Stepwise redesign of a minibinder against bacterial riboflavin synthase

The target was riboflavin synthase from Bacteria, the enzyme that makes riboflavin (vitamin B2) in the last step of its biosynthesis; the chain used here may be one domain of it.

Target sequence: MQGHVDGVGEVVRVEREGDHVLLDVRLPRVVRDVTVLHGSIAMGGVSLTVNAMPEPDVAQVALIPYTWEVTNLRDLTPGDGVNLEGDMLGKFVVEYLERTGRGGPRPGE

The binder was a helical minibinder of 92 residues.

Starting binder sequence: SNYIAEALLVLFKAAGVSAKDVRRMLKDEKKTKKNVLKVIAKAERVMKRNPDKYTEDDVMLARVMIEMISRMSQKTVQYHLKDVLKLMEAQQ

The site on the target combined a helical stretch from Leu89 to Arg99, a strand around His38 with the neighbouring loop residues Val36 and Leu37, and a loop running from Arg102 to Pro107. It was greasy in the middle (Val36, Phe92, Val93, Leu97) and positively charged at one edge (Arg99, Arg102, Arg106). The starting binder met it with three helices. Tyr3, Glu6 and Val10 came from helix 1, a row from Asp57 to Met68 from helix 4, and Thr76 and Tyr79 from helix 5. All structures and outcomes here are computed, not measured: each effect came from comparing how a structure prediction model rated the interfaces. Whether any of these designs binds in reality is unknown. The starting binder was the first current lead.

The first step was the substitution I66S, in helix 4. With I66S in place, the binder was predicted to match the current lead, which stayed unchanged. Ile66 had no steady contact with the target, and neither did Ser66. Swapping a greasy side chain for a small polar one probably mattered little because the position does not face the target.

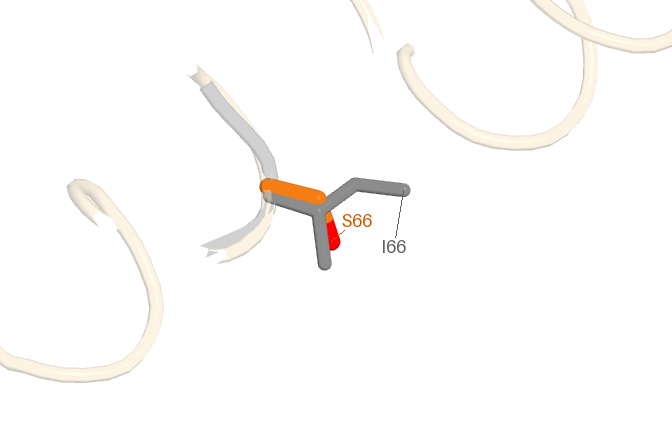
Close-up of I66S, with the old side chain gray and the new one orange; target residues would be blue, but none is close enough to be drawn. Throughout, dashed lines are the polar contacts of just the one model drawn; the description keeps to bonds found in a majority of the models.

Next came E56D + M60R + Q78R, two substitutions in helix 4 and one in helix 5. It would seem from the model that they left affinity for the target about where it was, and the lead was kept. Positions 56 and 78 had no steady target contact before or after. Met60 had packed against the target's Phe92, and Arg60 did too, perhaps because the carbon chain of arginine can still lie against an aromatic ring. Binder Ile4 also gained a contact with Val36.

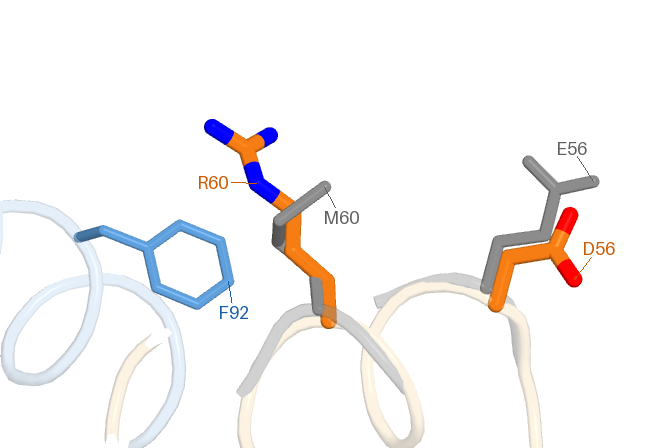
Close-up of M60R and E56D, with target residue Phe92 drawn.

The following step joined Y3R + V64F + M68F. Regarding the target, this variant was predicted to be a worse binder than the current lead, so it was set aside. Tyr3 had sat among Val34, Val36, Gly90, Val93 and Val94; Arg3 touched only Val94 and Leu97. Phe64 kept the contacts of Val64 with Leu89 and Phe92, while Phe68 held Leu89 and added Val36 and Asp87. Thr76 lost His38. Placing a charge where an aromatic ring had met nonpolar residues may have hurt, but the three changes were not separated.

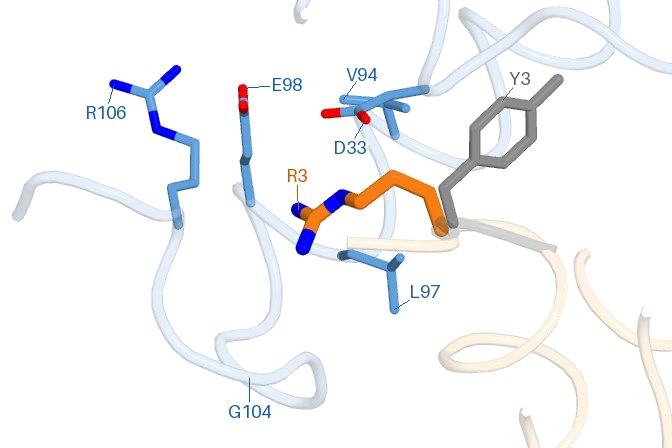
Close-up of Y3R, the old binder laid onto the new pose, with Val94, Leu97, Glu98 and Arg106 among the target residues drawn.

Y3L was then tried alone. On this binder it was expected to bind the target just about as the current lead did, and the lead stood. Leu3 kept Val36 and Val93 but gave up Val34, Gly90 and Val94. Elsewhere, Ile4 gained Val36 and Thr76 gained Leu37. A smaller greasy side chain still suits this nonpolar patch, and the new contacts may have offset the lost ones.

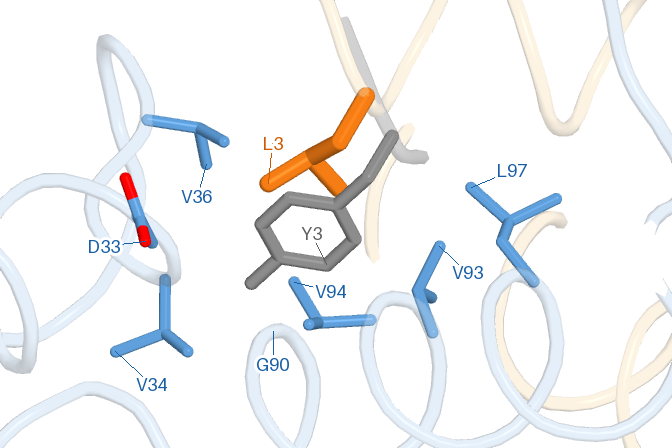
Close-up of Y3L, with Val34, Val36, Gly90, Val93 and Val94 among the target residues drawn.

V64F, in the middle of helix 4, was also tested by itself. Swapped into the current lead, the change was not predicted to alter binding noticeably, and it was not carried forward. Phe64 packed on Leu89 and Phe92 exactly as Val64 had. Ile4 gained Val36, and Arg71 gained a hydrogen bond to the target's Ser40. The larger ring seems to fit here, but it reached no new partner of its own.

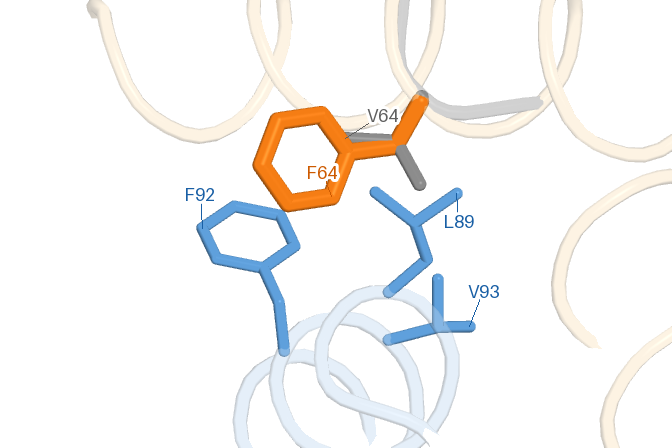
Close-up of V64F, the old binder laid onto the new pose, with target residues Leu89, Phe92 and Val93 drawn.

The next substitution was Y54W, in the loop before helix 4. With it in place, the binder was again predicted to perform about level with the current lead, which did not change. Tyr54 had no steady partner on the target, whereas Trp54 packed against Arg102. The contacts do not explain why this extra one brought no predicted gain.

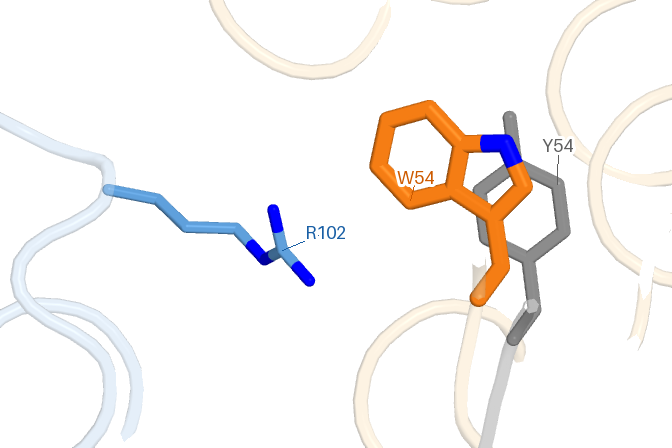
Close-up of Y54W, with target residue Arg102 drawn.

E6D + L61W + E67R followed, one change in helix 1 and two in helix 4. It would seem, by the model's estimate, that the set left affinity for the target lower, and the lead was retained. Glu6 had packed on Leu97 and Gly103; the shorter Asp6 only grazed Leu97 and Gly104. Trp61 kept Val93 and Tyr96 and added Phe92, but Arg67 lost the contact Glu67 had made with Leu89. Asp57 also let go of Tyr96, and Met60 of Phe92. The loss of packing at several points probably outweighed the gain at Trp61, though no single change can be blamed.

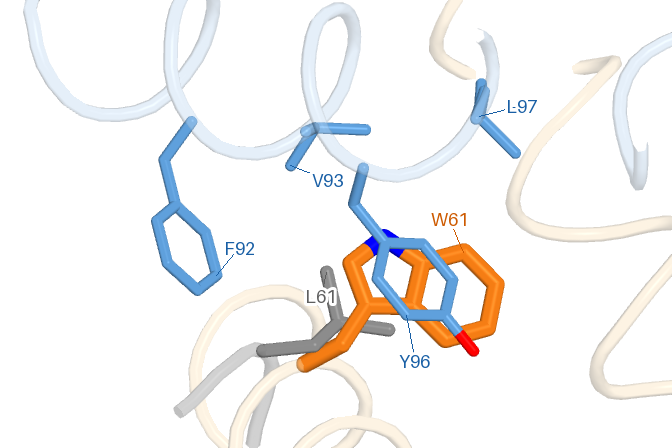
Close-up of L61W, with target residues Phe92, Val93, Tyr96 and Leu97 drawn.

At the strand side of the site, the step was T76R, in helix 5. Regarding the target, the T76R variant was predicted to be about as good a binder as the current lead, which remained in place. Thr76 had packed on His38. Arg76 did the same, added a hydrogen bond to the backbone of His38, and reached Thr49. The added contacts did not translate into a predicted gain, and the model's picture does not show why.

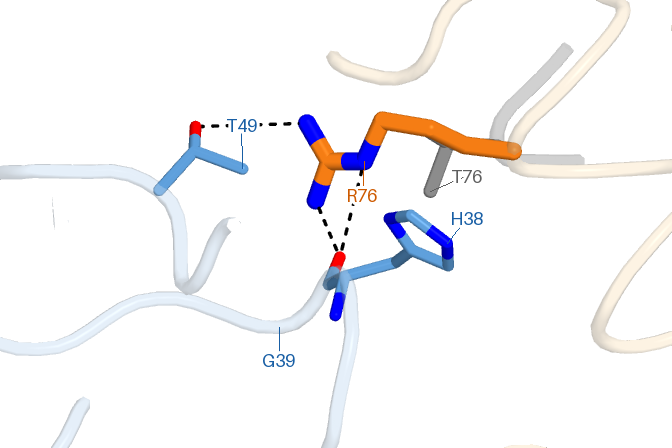
Close-up of T76R, with target residues His38, Gly39 and Thr49 drawn.

I4L + E6Q + D58E came next. The trio was modelled as binding the target much like the current lead, so nothing was carried forward. Leu4 packed on Val36, which Ile4 had only brushed. Gln6 kept the contacts of Glu6 with Leu97 and Gly103. Glu58 preserved both the hydrogen bond to Tyr96 and the salt bridge to Arg102, and also packed on Tyr96. Each change was conservative in size or polarity, which probably explains why so little moved.

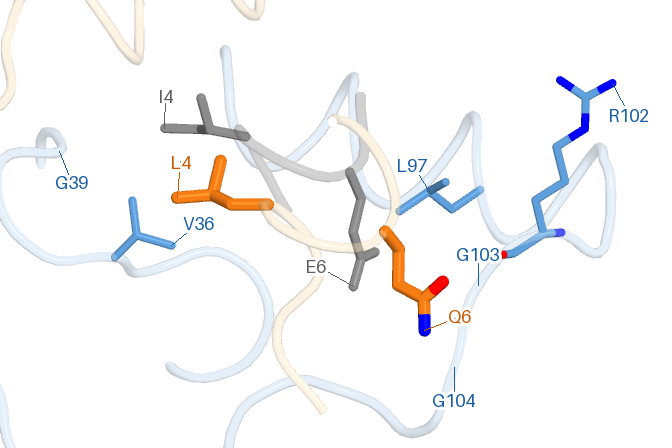
Close-up of E6Q and I4L, with Val36, Leu97, Arg102 and Gly103 among the target residues drawn.

The step after that was Y3I + A7V + M65F, all at greasy contact points. Swapped into the current lead, this set was predicted to impair binding severely, and the lead was kept. Tyr3 had its broad set of partners, Ala7 lightly touched Val93 and Leu97, and Met65 packed on Val93. The model could not settle the variant on the target with any confidence, so its contacts cannot be read. Altered bulk at three packed positions may have disturbed the fit, but which change mattered is unknown.

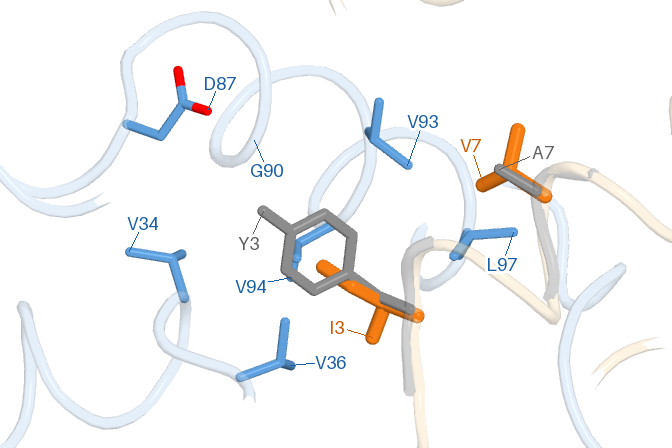
Close-up of Y3I and A7V, the variant laid onto the earlier design's pose, with Val34, Val36, Val93 and Leu97 among the target residues drawn.

E6A + A7E + D58I was then placed on the same lead. With these in place, the binder was predicted to underperform the current lead by a wide margin, and they were dropped. Asp58 had paired with Arg102 and hydrogen-bonded to Tyr96, which isoleucine cannot do; Ala6 is also too short to replace the reach of Glu6. Either loss could have contributed, as could the new charge at position 7, but the placement was too uncertain to say.

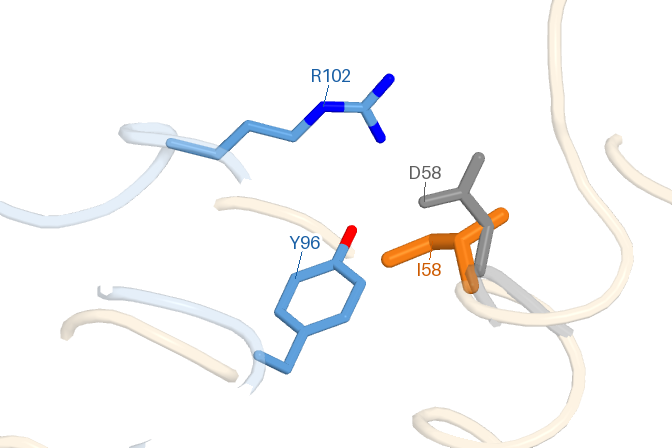
Close-up of D58I, the variant laid onto the earlier design's pose, with target residues Tyr96 and Arg102 drawn.

The next set was E6M + D57K + L61Q. It would seem from the prediction that it left affinity for the target far lower, and the lead was unchanged. Asp57 had formed a salt bridge with Arg99, and Leu61 had packed on Val93 and Tyr96. Lys57 would put a positive charge near a positive arginine, a likely source of repulsion. No dependable placement came out, so the three effects cannot be told apart.

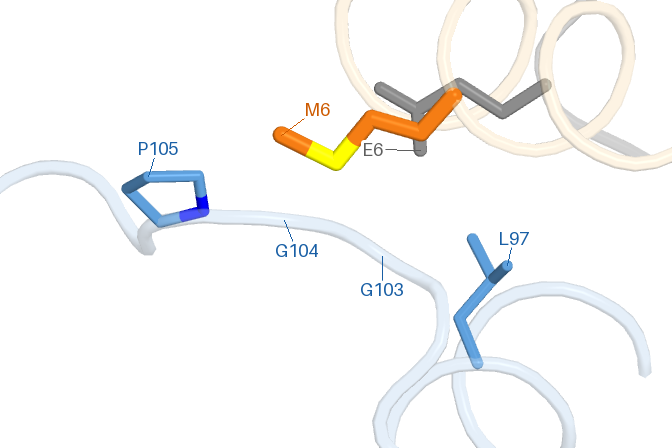
Close-up of E6M, with target residues Leu97, Gly103, Gly104 and Pro105 drawn.

D58H + L61I + R71H changed three positions in helix 4. Regarding the target, this variant was predicted to be a much worse binder than the current lead, which was kept. Asp58 had its salt bridge with Arg102, Leu61 its packing on Val93 and Tyr96, and Arg71 only light touches on Ser40 and Leu89. Losing the acid opposite Arg102 is a plausible cause, but again the model gave no trustworthy pose and the changes came together.

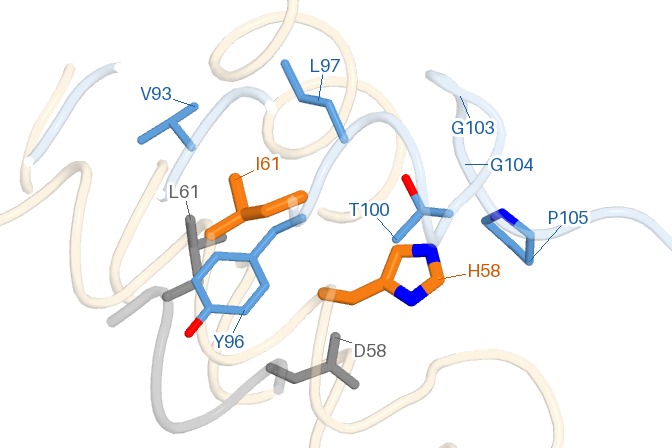
Close-up of L61I and D58H, with Val93, Tyr96, Leu97 and Gly103 among the target residues drawn.

E6R was tried as a single substitution in helix 1. On this binder it was predicted to bind the target more tightly, and it became the current lead. Arg6 kept the packing of Glu6 on Leu97 and Gly103 and added a hydrogen bond to the backbone of Gly103. It also sat near Arg106, a like charge. Arg71 gained a hydrogen bond to Ser40. The new bond to the glycine loop probably outweighed any repulsion.

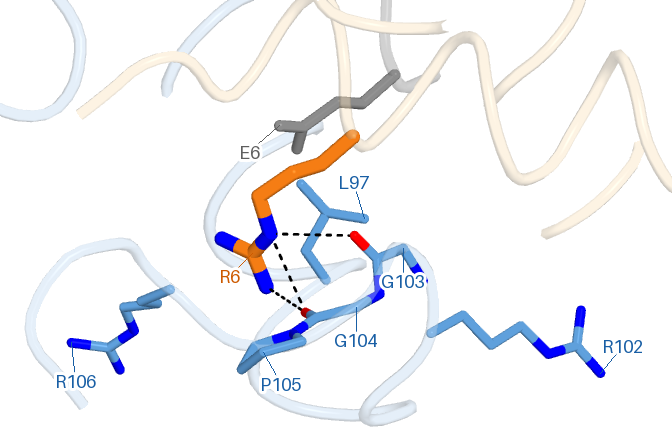
Close-up of E6R, with Leu97, Gly103, Gly104 and Arg106 among the target residues drawn.

The same position was then changed again, by R6M on the new lead. Swapped in, the change was predicted to impair binding, so Arg6 stayed. Met6 still packed on Leu97 and Gly103 but lost the hydrogen bond to the backbone of Gly103. Methionine can supply the greasy contact but not the polar one, which is the likely reason.

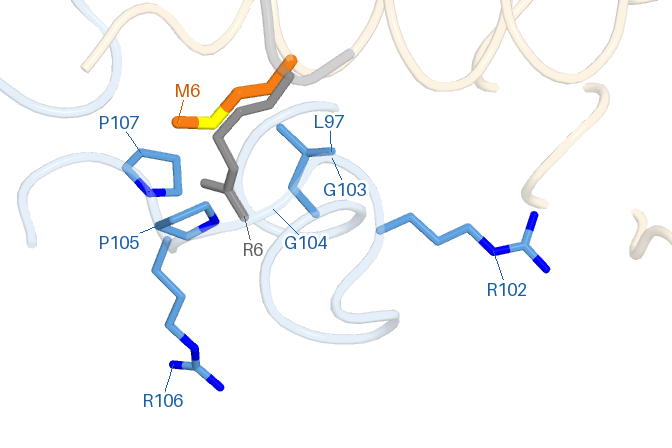
Close-up of R6M, with Leu97, Gly103, Arg106 and Pro107 among the target residues drawn.

The step that followed, on the lead carrying Arg6, was M60K + T76S + L87E. With all three in place, the binder was predicted to outbind the current lead, and all three were carried forward. Lys60 still packed on Phe92. Ser76 packed on His38 and hydrogen-bonded to it, where Thr76 had only skimmed Leu37 and His38. Glu87 gave up a faint touch on Gly103. Asn2 gained Val36, and Tyr79 gained Leu37 and His38. Against this, Tyr3 lost a hydrogen bond to the backbone of Val34 and Arg71 lost Ser40, while Arg6 no longer crowded Arg106. Better contact around His38 may have helped, but the set does not show which substitution did the work.

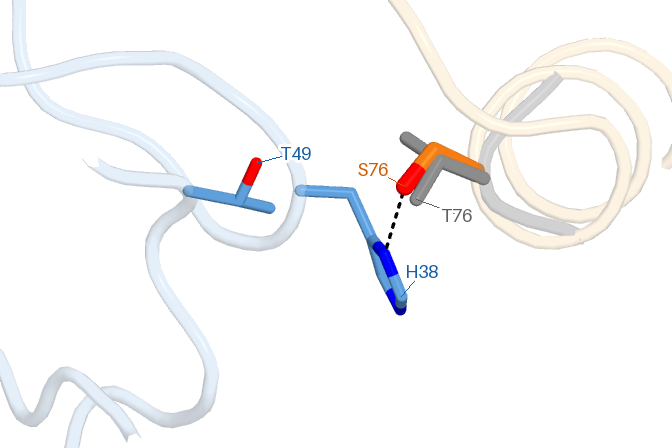
Close-up of T76S, the old binder laid onto the new pose, with target residues His38 and Thr49 drawn.

That was the last step, and its product was the overall best: the starting binder with E6R, M60K, T76S and L87E, predicted to be far better than the start.

Final binder sequence: SNYIARALLVLFKAAGVSAKDVRRMLKDEKKTKKNVLKVIAKAERVMKRNPDKYTEDDVKLARVMIEMISRMSQKSVQYHLKDVLKEMEAQQ

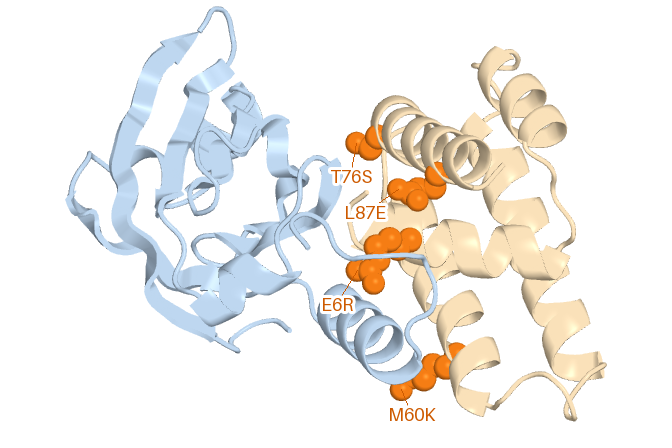
The whole final complex, with the target pale blue, the binder pale orange, and the side chains that differ from the start shown as orange spheres.

Taken together, the predictions favor a binder that matches each part of this site in kind. At position 6, facing Leu97 and the glycine loop, they favor a long side chain that can both pack and hydrogen-bond: arginine beat glutamate and methionine in single swaps. At position 3, among the valines, a greasy side chain is favored; tyrosine and leucine ranked level, while arginine and isoleucine appeared only in losing sets. Position 64, against Leu89 and Phe92, accepted valine or phenylalanine.

Asp57 and Asp58 answer Arg99 and Arg102. Glutamate at 58 held level within a set, whereas every set that removed either acid fell far behind, so keeping acids there is the safer choice. Leu61 is also best left alone, since tryptophan, glutamine and isoleucine all came in losing sets. Position 60 tolerated a long, positively charged side chain against Phe92, and serine at 76 came with a gain beside His38, though neither was tested alone. The main things to avoid are a positive charge facing the target's arginines without a hydrogen bond to repay it, and several simultaneous changes to the packed core of the interface.